A glutamate on one helix of a PIN domain-containing protein from Balneolaceae offered a negative charge beside a patch of leucines and phenylalanines. That surface was the target of a 119-residue nanobody. All structures and outcomes described here came from computational prediction, and none from experiment.

Target sequence: MNKPVIDACVAIKWFLPEEKHEEAGILLSSYNSLIAPDLFFIEFDAIVTKKVRQRLVEQNDADTMVQEIRKLPFEVIPYSMISRLAFDLSSTLPITLYDACYLSVAIEFNQTVTTADMRFYRGIKQTPFAHFVETL

Starting nanobody sequence: EVQLVESGGGVVQPGGSLRLSCAASGSISNINIAAWYRQAPGKQRELVALITRDEATISADSVKGRFTISRVNAKDTVYLQMNSLRPEDTALYYCYMKRTEGLSAYDYWGQGTLVTVSS

The two are predicted to dock like this:
Amino acid sequence: MNKPVIDACVAIKWFLPEEKHEEAGILLSSYNSLIAPDLFFIEFDAIVTKKVRQRLVEQNDADTMVQEIRKLPFEVIPYSMISRLAFDLSSTLPITLYDACYLSVAIEFNQTVTTADMRFYRGIKQTPFAHFVETL
Amino acid sequence: EVQLVESGGGVVQPGGSLRLSCAASGSISNINIAAWYRQAPGKQRELVALITRDEATISADSVKGRFTISRVNAKDTVYLQMNSLRPEDTALYYCYMKRTEGLSAYDYWGQGTLVTVSS
């Protein structure tokens, strides 16, 4: 069954009226389940805390976002399950280990990463794994 | 139960070629990732080449253009074609396969096959 690999930038758009928030909402409603590496939650929380420091998000809203993201139907893939592939990808391709974690989930579970991060998208498009990534 | 069996190692002159093969001793369905790793004496184990179920590949920089990984979809068999061999390619070569089923992962390693490149 098709379940998109979600990056944190897409998930932020479910809570904030950023560019392409409507497309992100359609994505969320289109699937019964989602998949992500456990790193996803670290990155989501990091984005939220950064937005609070920048005074773009109020603390109460930040608390709600962090709680609500964890209620969504994610299949969470532990780093230990994908670490060998992620390390090899990052060591061999010009992508970060963090990018390689998302790509590794896509490869190992035969899914596609949906991303709003154009740096990530373009980085993967330059590799033999271009078909594992798409944009909003 | 299931074991990976490598074959094709041996002694070869610089510039020569070898083809390594790896097969599972039983049926392993849904191999998502297969790879060859190598370890030379006194060195750390390193990735040589990796192939996914849909046949996308990566190779270490040290072997790019010389080594080609491939797989036979129907048989869970993985090959490494090694061309233009150099003395620095001398190592024990290990086959690796991984399948993922639901939230479970199964890793399989071979015992290794020795490749010696010497004049």

Residues are numbered sequentially along each chain, without an antibody scheme. In the starting model, the target's Glu108 formed a salt bridge with Lys98 of the binder's CDR3. CDR2 lay across the target's hydrophobic patch around Leu89 and Phe129, while the binder's framework met Arg84 and Asp88. Each variant was built on the parent sequence, meaning the best design up to that point, and compared with it.

The first variant was A56Y/T100H/L103W. The binder's Ala56 in CDR2 had rested on the target's Pro128 and Phe129. In CDR3, Thr100 had rested on Phe109, and Leu103 had grazed Glu75, Ile77 and Met81. As far as predicted binding went, the combination was detrimental, and it was dropped. All three larger side chains found partners, with His100 hydrogen-bonding to Glu108, Trp103 lying on Glu75 and Ile77, and Tyr56 reaching Phe132. However, the binder's Asp54 lost its hydrogen bond to His131, and Ala105 left Met81. The added bulk may have displaced existing contacts, though no single substitution could be blamed.

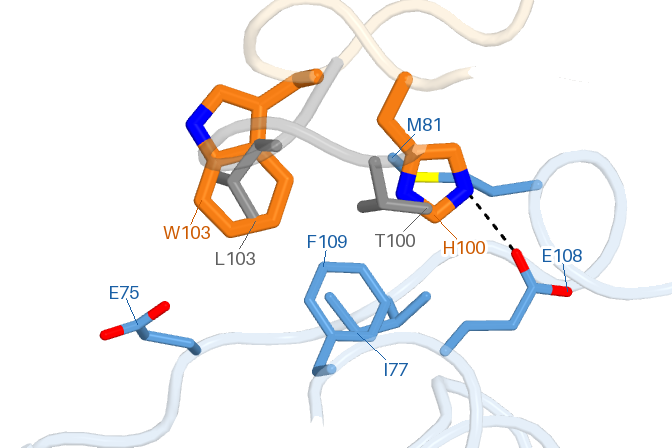
T100H and L103W near the target's Glu75, Ile77, Met81, Glu108 and Phe109, with old side chains gray, new ones orange and target residues blue. In every panel, a dashed line is a polar contact in that particular model; the discussion ignores those that don't recur across predictions.

I58A shortened a CDR2 side chain that had lain against the target's Leu89, Thr92, Leu93 and Phe129. With I58A, predicted binding came out stronger, and this variant became the parent sequence. Ala58 kept only Phe129, and the binder's Leu50 came away from Leu85. The contacts alone did not explain the gain, but the branched isoleucine may have been too large for CDR2 to settle comfortably.

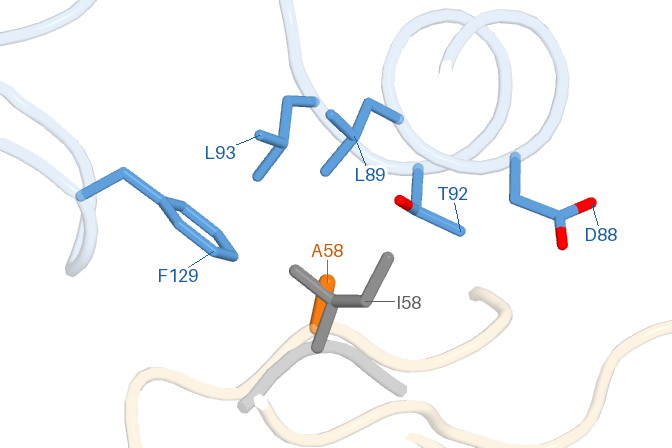
I58A beside the target's Asp88, Leu89, Thr92, Leu93 and Phe129.

D54H replaced the CDR2 aspartate that touched and hydrogen-bonded to the target's His131. The change seemed to hurt predicted binding badly and was discarded. The model could no longer place the binder with confidence, so new contacts could not be read. A compact carboxylate is a good hydrogen-bond acceptor for a histidine, and a bulkier, mostly neutral ring probably could not take over that role.

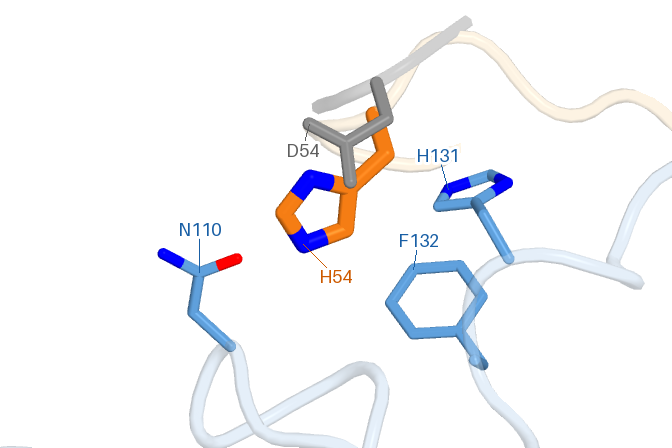
D54H laid onto the parent's pose, near the target's Asn110, His131 and Phe132.

G102Y put an aromatic ring on a CDR3 glycine that had only brushed the target's Met81 and Phe109. The predicted binding outlook was negative, so the glycine stayed. Tyr102 made no lasting contact with the target. Glycine permits backbone angles that other residues strain to adopt, so the loop may have lost a useful shape for nothing in return.

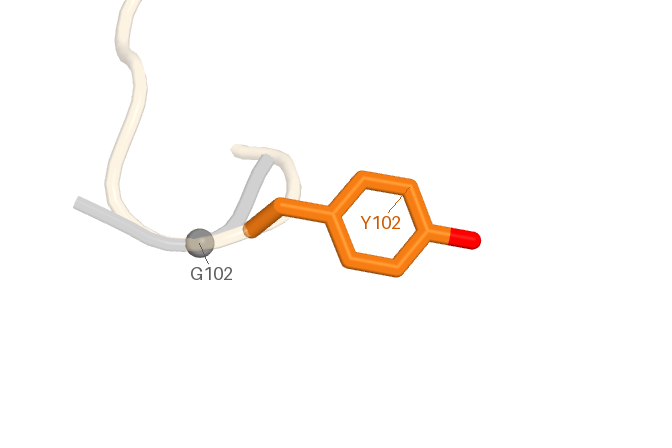
G102Y, with no target residue close enough to be drawn.

I33L rearranged a CDR1 side chain that sat against the target's Leu85 and Ile107. It made the binder bind worse in the prediction and was not kept. Leu33 held on to Leu85 but not Ile107, and the binder's Thr100 lost a hydrogen bond that it made to Glu108 in the parent sequence. Leucine branches one carbon farther from the backbone than isoleucine, and that shape may have fitted less well.

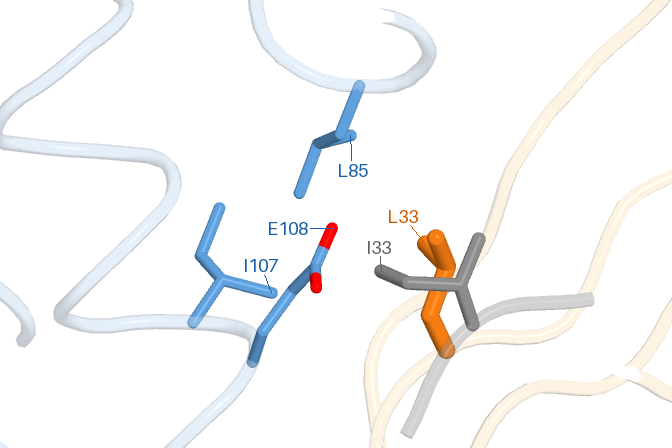
I33L among the target's Leu85, Ile107 and Glu108.

S104D added a negative charge to CDR3, where the serine had made only glancing contact with the target's Met81. For predicted binding, the substitution was neutral, and the parent sequence stood. Asp104 skimmed Met81 in the same way, suggesting a position at the rim where a charge could remain in water.

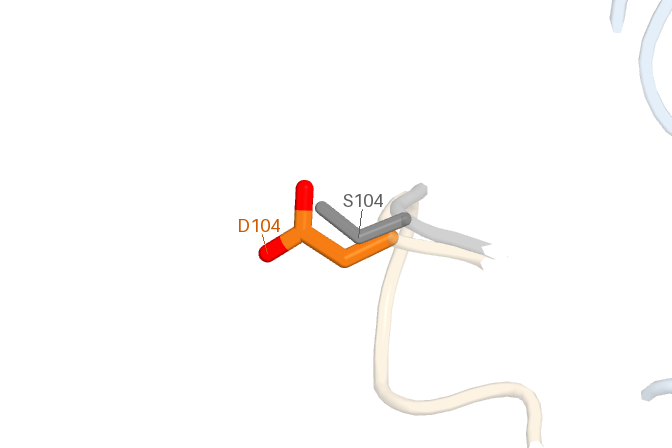
S104D, with no target residue near enough to be shown.

A56P altered the CDR2 alanine that rested on the target's Pro128 and Phe129. With A56P, modelled binding came out far weaker than for the parent sequence, which was retained. Pro56 touched the same residues, but the binder's Thr52 lost its contact with Phe129 and Asp54 lost its hydrogen bond to His131. Proline restricts the backbone and lacks an amide hydrogen, so it probably bent the loop enough to misplace its neighbors.

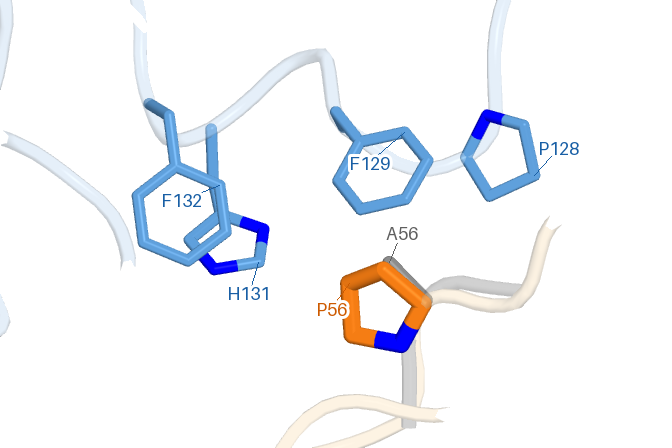
A56P next to the target's Pro128, Phe129, His131 and Phe132.

T52V/A58D/G102M changed both CDR2 and CDR3. The binder's Thr52 had leaned on the target's Ile107 and Phe129, Ala58 had touched Phe129, and Gly102 had lain just within reach of Met81 and Phe109. The combination appeared to hurt predicted binding severely and was set aside. No reliable arrangement of the complex emerged. A carboxylate at position 58 would be costly to bury against a hydrophobic patch, but the loss of the threonine hydroxyl or of the glycine could also have been responsible.

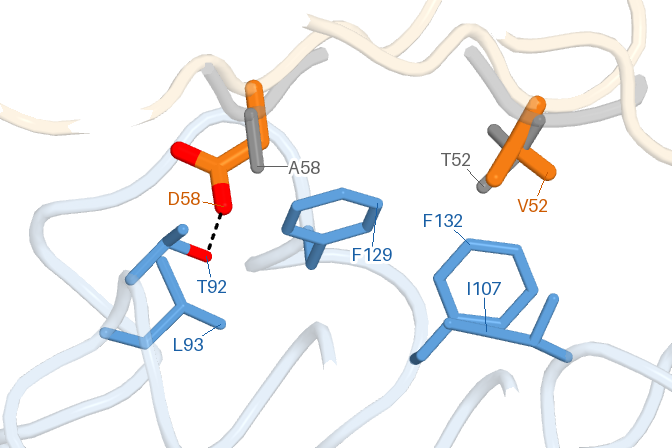
T52V and A58D near the target's Thr92, Leu93, Ile107, Phe129 and Phe132.

T100N exchanged the CDR3 threonine that hydrogen-bonded to the target's Glu108 and lay against Phe109. The computed outlook for binding was neutral, and the threonine remained. Asn100 preserved the hydrogen bond and traded Phe109 for Met81. An amide can donate to a carboxylate much as a hydroxyl does, which probably made these similarly sized residues interchangeable.

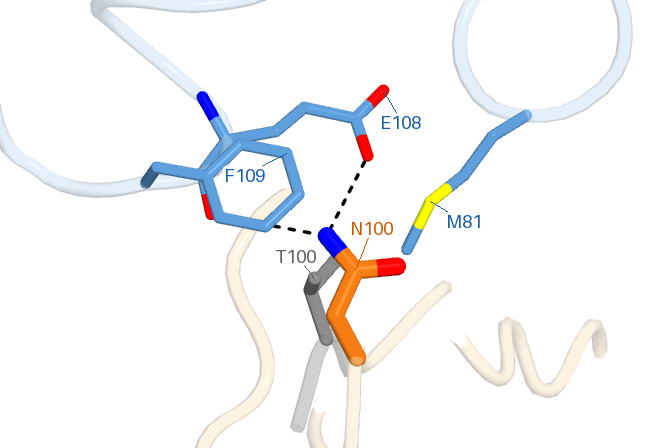
T100N beside the target's Met81, Glu108 and Phe109.

I33V removed one carbon from the CDR1 isoleucine that contacted the target's Leu85 and Ile107. This made the binder bind better in the model, and it joined I58A in the parent sequence. Val33 kept Leu85 and gave up Ile107, while the binder's Leu50 gained a contact with Leu89. Since leucine had also given up Ile107, that contact could not account for their opposite outcomes. More plausibly, the position suited a compact side chain that branched close to the backbone, as isoleucine does.

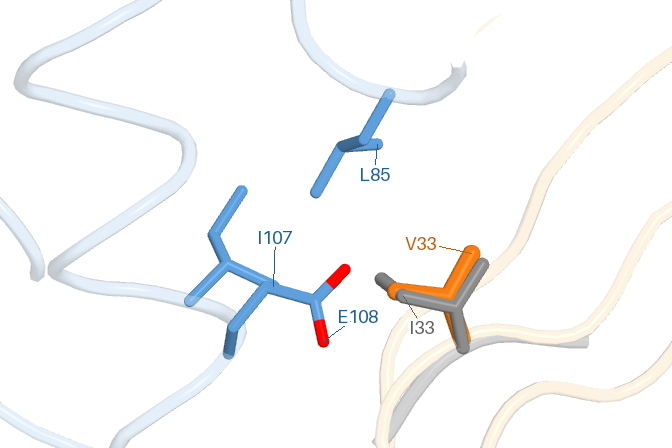
I33V among the target's Leu85, Ile107 and Glu108.

S104E placed a longer acidic side chain where the CDR3 serine grazed the target's Met81. In terms of expected binding it was neutral, and it was not carried forward. Glu104 also did no more than graze Met81. As with aspartate, the charge apparently had no partner to reach and nothing to disturb.

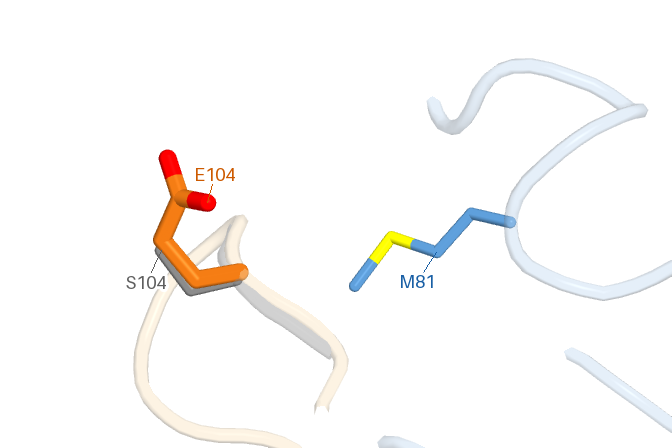
S104E near the target's Met81.

N30S/A34M/D107E changed two CDR1 residues and one in CDR3, none of which had been in steady contact with the target. With these substitutions, predicted binding came out stronger, and all three entered the parent sequence. Ser30 and Met34 still made no stable contact, but the binder's Glu107 formed a salt bridge with the target's Arg84. Glutamate's extra methylene probably brought the charge within reach. That was the most visible explanation, although D107E was never tried alone and the CDR1 substitutions could have acted indirectly.

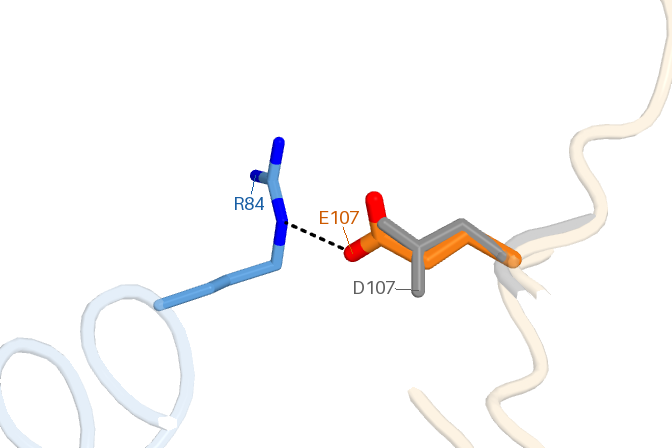
D107E and the target's Arg84.

A56W/Y96Q/G102D came next. The binder's Ala56 had sat on the target's Pro128 and Phe129, Tyr96 in CDR3 had lain against Arg84, and Gly102 had brushed Met81 and Phe109. The combination seemed to do great harm to predicted binding and was rejected. The binder's position on the target became uncertain. Tryptophan may have crowded CDR2, glutamine removed an aromatic surface suited to an arginine, and aspartate may have constrained CDR3, but these effects could not be separated.

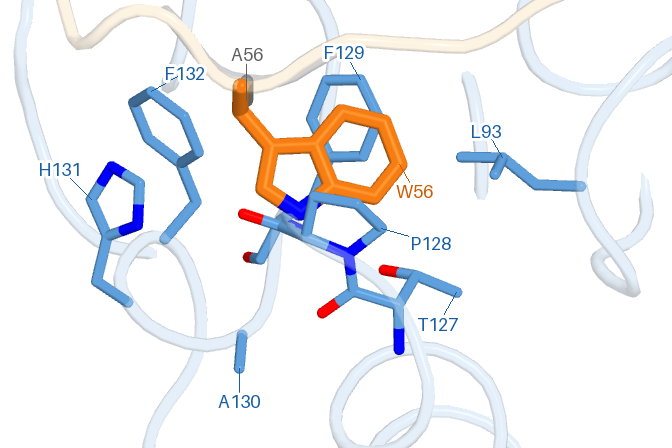
A56W laid onto the parent's pose, near the target's Leu93 and the stretch from Thr127 to Phe132.

L50V/S59M/A105L altered CDR2 residues Leu50, which rested on the target's Leu89, and Ser59, which skimmed Thr92, along with CDR3 residue Ala105, which rested on Met81. The predicted binding outlook was strongly negative, leaving the parent sequence unchanged. Val50 only grazed Leu85, Met59 gained nothing, and Leu105 made just slight contact with Ser80 and Met81. The binder's Val33 also lost Leu85, and the hydrogen bond from Thr100 moved to the backbone of Glu108. Together, the substitutions appeared to loosen the hydrophobic contacts.

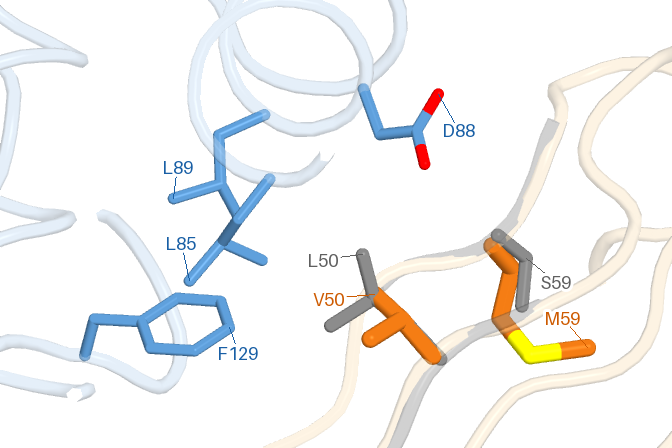
L50V and S59M near the target's Leu85, Asp88, Leu89 and Phe129.

A56E introduced a charge at the CDR2 alanine lying on the target's Pro128 and Phe129. It made the binder bind worse by prediction, and the alanine was kept. Glu56 retained those contacts and added Phe132, yet the binder's Asp54 again lost its hydrogen bond to His131. The same loss had accompanied tyrosine and proline at position 56, suggesting that alanine's value lay in letting Asp54 sit properly.

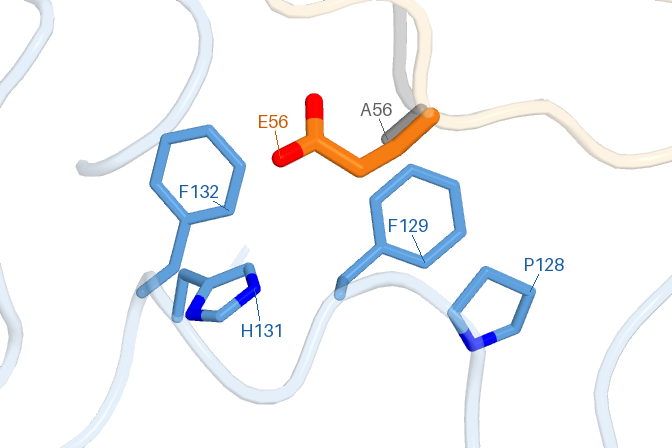
A56E next to the target's Pro128, Phe129, His131 and Phe132.

G102Y was then tried on the updated parent sequence, whose CDR3 glycine still lay at the fringe of the target's Met81 and Phe109. For predicted binding it was again detrimental, and it was dropped. This time Tyr102 brushed both residues without settling against either. The repeat supported the inference that the loop benefited from glycine itself.

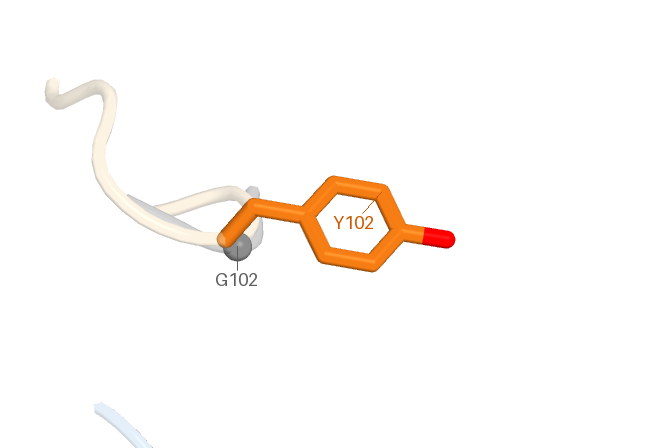
G102Y in the updated parent, with no target residue close enough to be drawn.

The best design overall carried N30S/I33V/A34M/I58A/D107E. It was predicted to bind far better than the starting nanobody, and its interface was modelled with confidence.

Final nanobody sequence: EVQLVESGGGVVQPGGSLRLSCAASGSISSINVMAWYRQAPGKQRELVALITRDEATASADSVKGRFTISRVNAKDTVYLQMNSLRPEDTALYYCYMKRTEGLSAYEYWGQGTLVTVSS

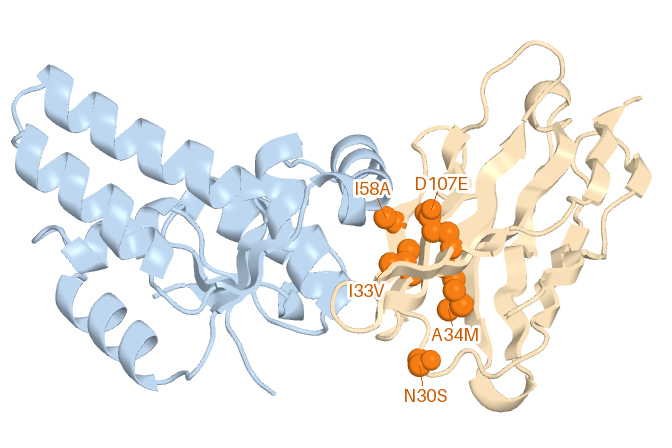
The whole final complex, with the target pale blue, the binder pale orange and the side chains that differ from the start as orange spheres.

The predictions favored a binder that met this target's hydrophobic patch with modest side chains: Val33 on Leu85, Leu50 on Leu89, Thr52 on Ile107 and Phe129, and alanines at 56 and 58 against Phe129. Around the patch they favored matched polar partners. The binder's Asp54 hydrogen-bonded to His131 and Tyr37 to Asp88, while the target's Glu108 was served by Lys98, Asn32 and a small hydrogen-bond donor, threonine or asparagine, at 100. The target's Arg84 was met by the rings of Tyr96 and Trp109 and by a glutamate at 107, and its Met81 by Ala105. Binder position 104 tolerated either acid without benefit. The predictions argued against histidine at 54, leucine at 33, replacing Ala56 or Gly102, and adding contacts at the expense of the hydrogen bond between the binder's Asp54 and the target's His131.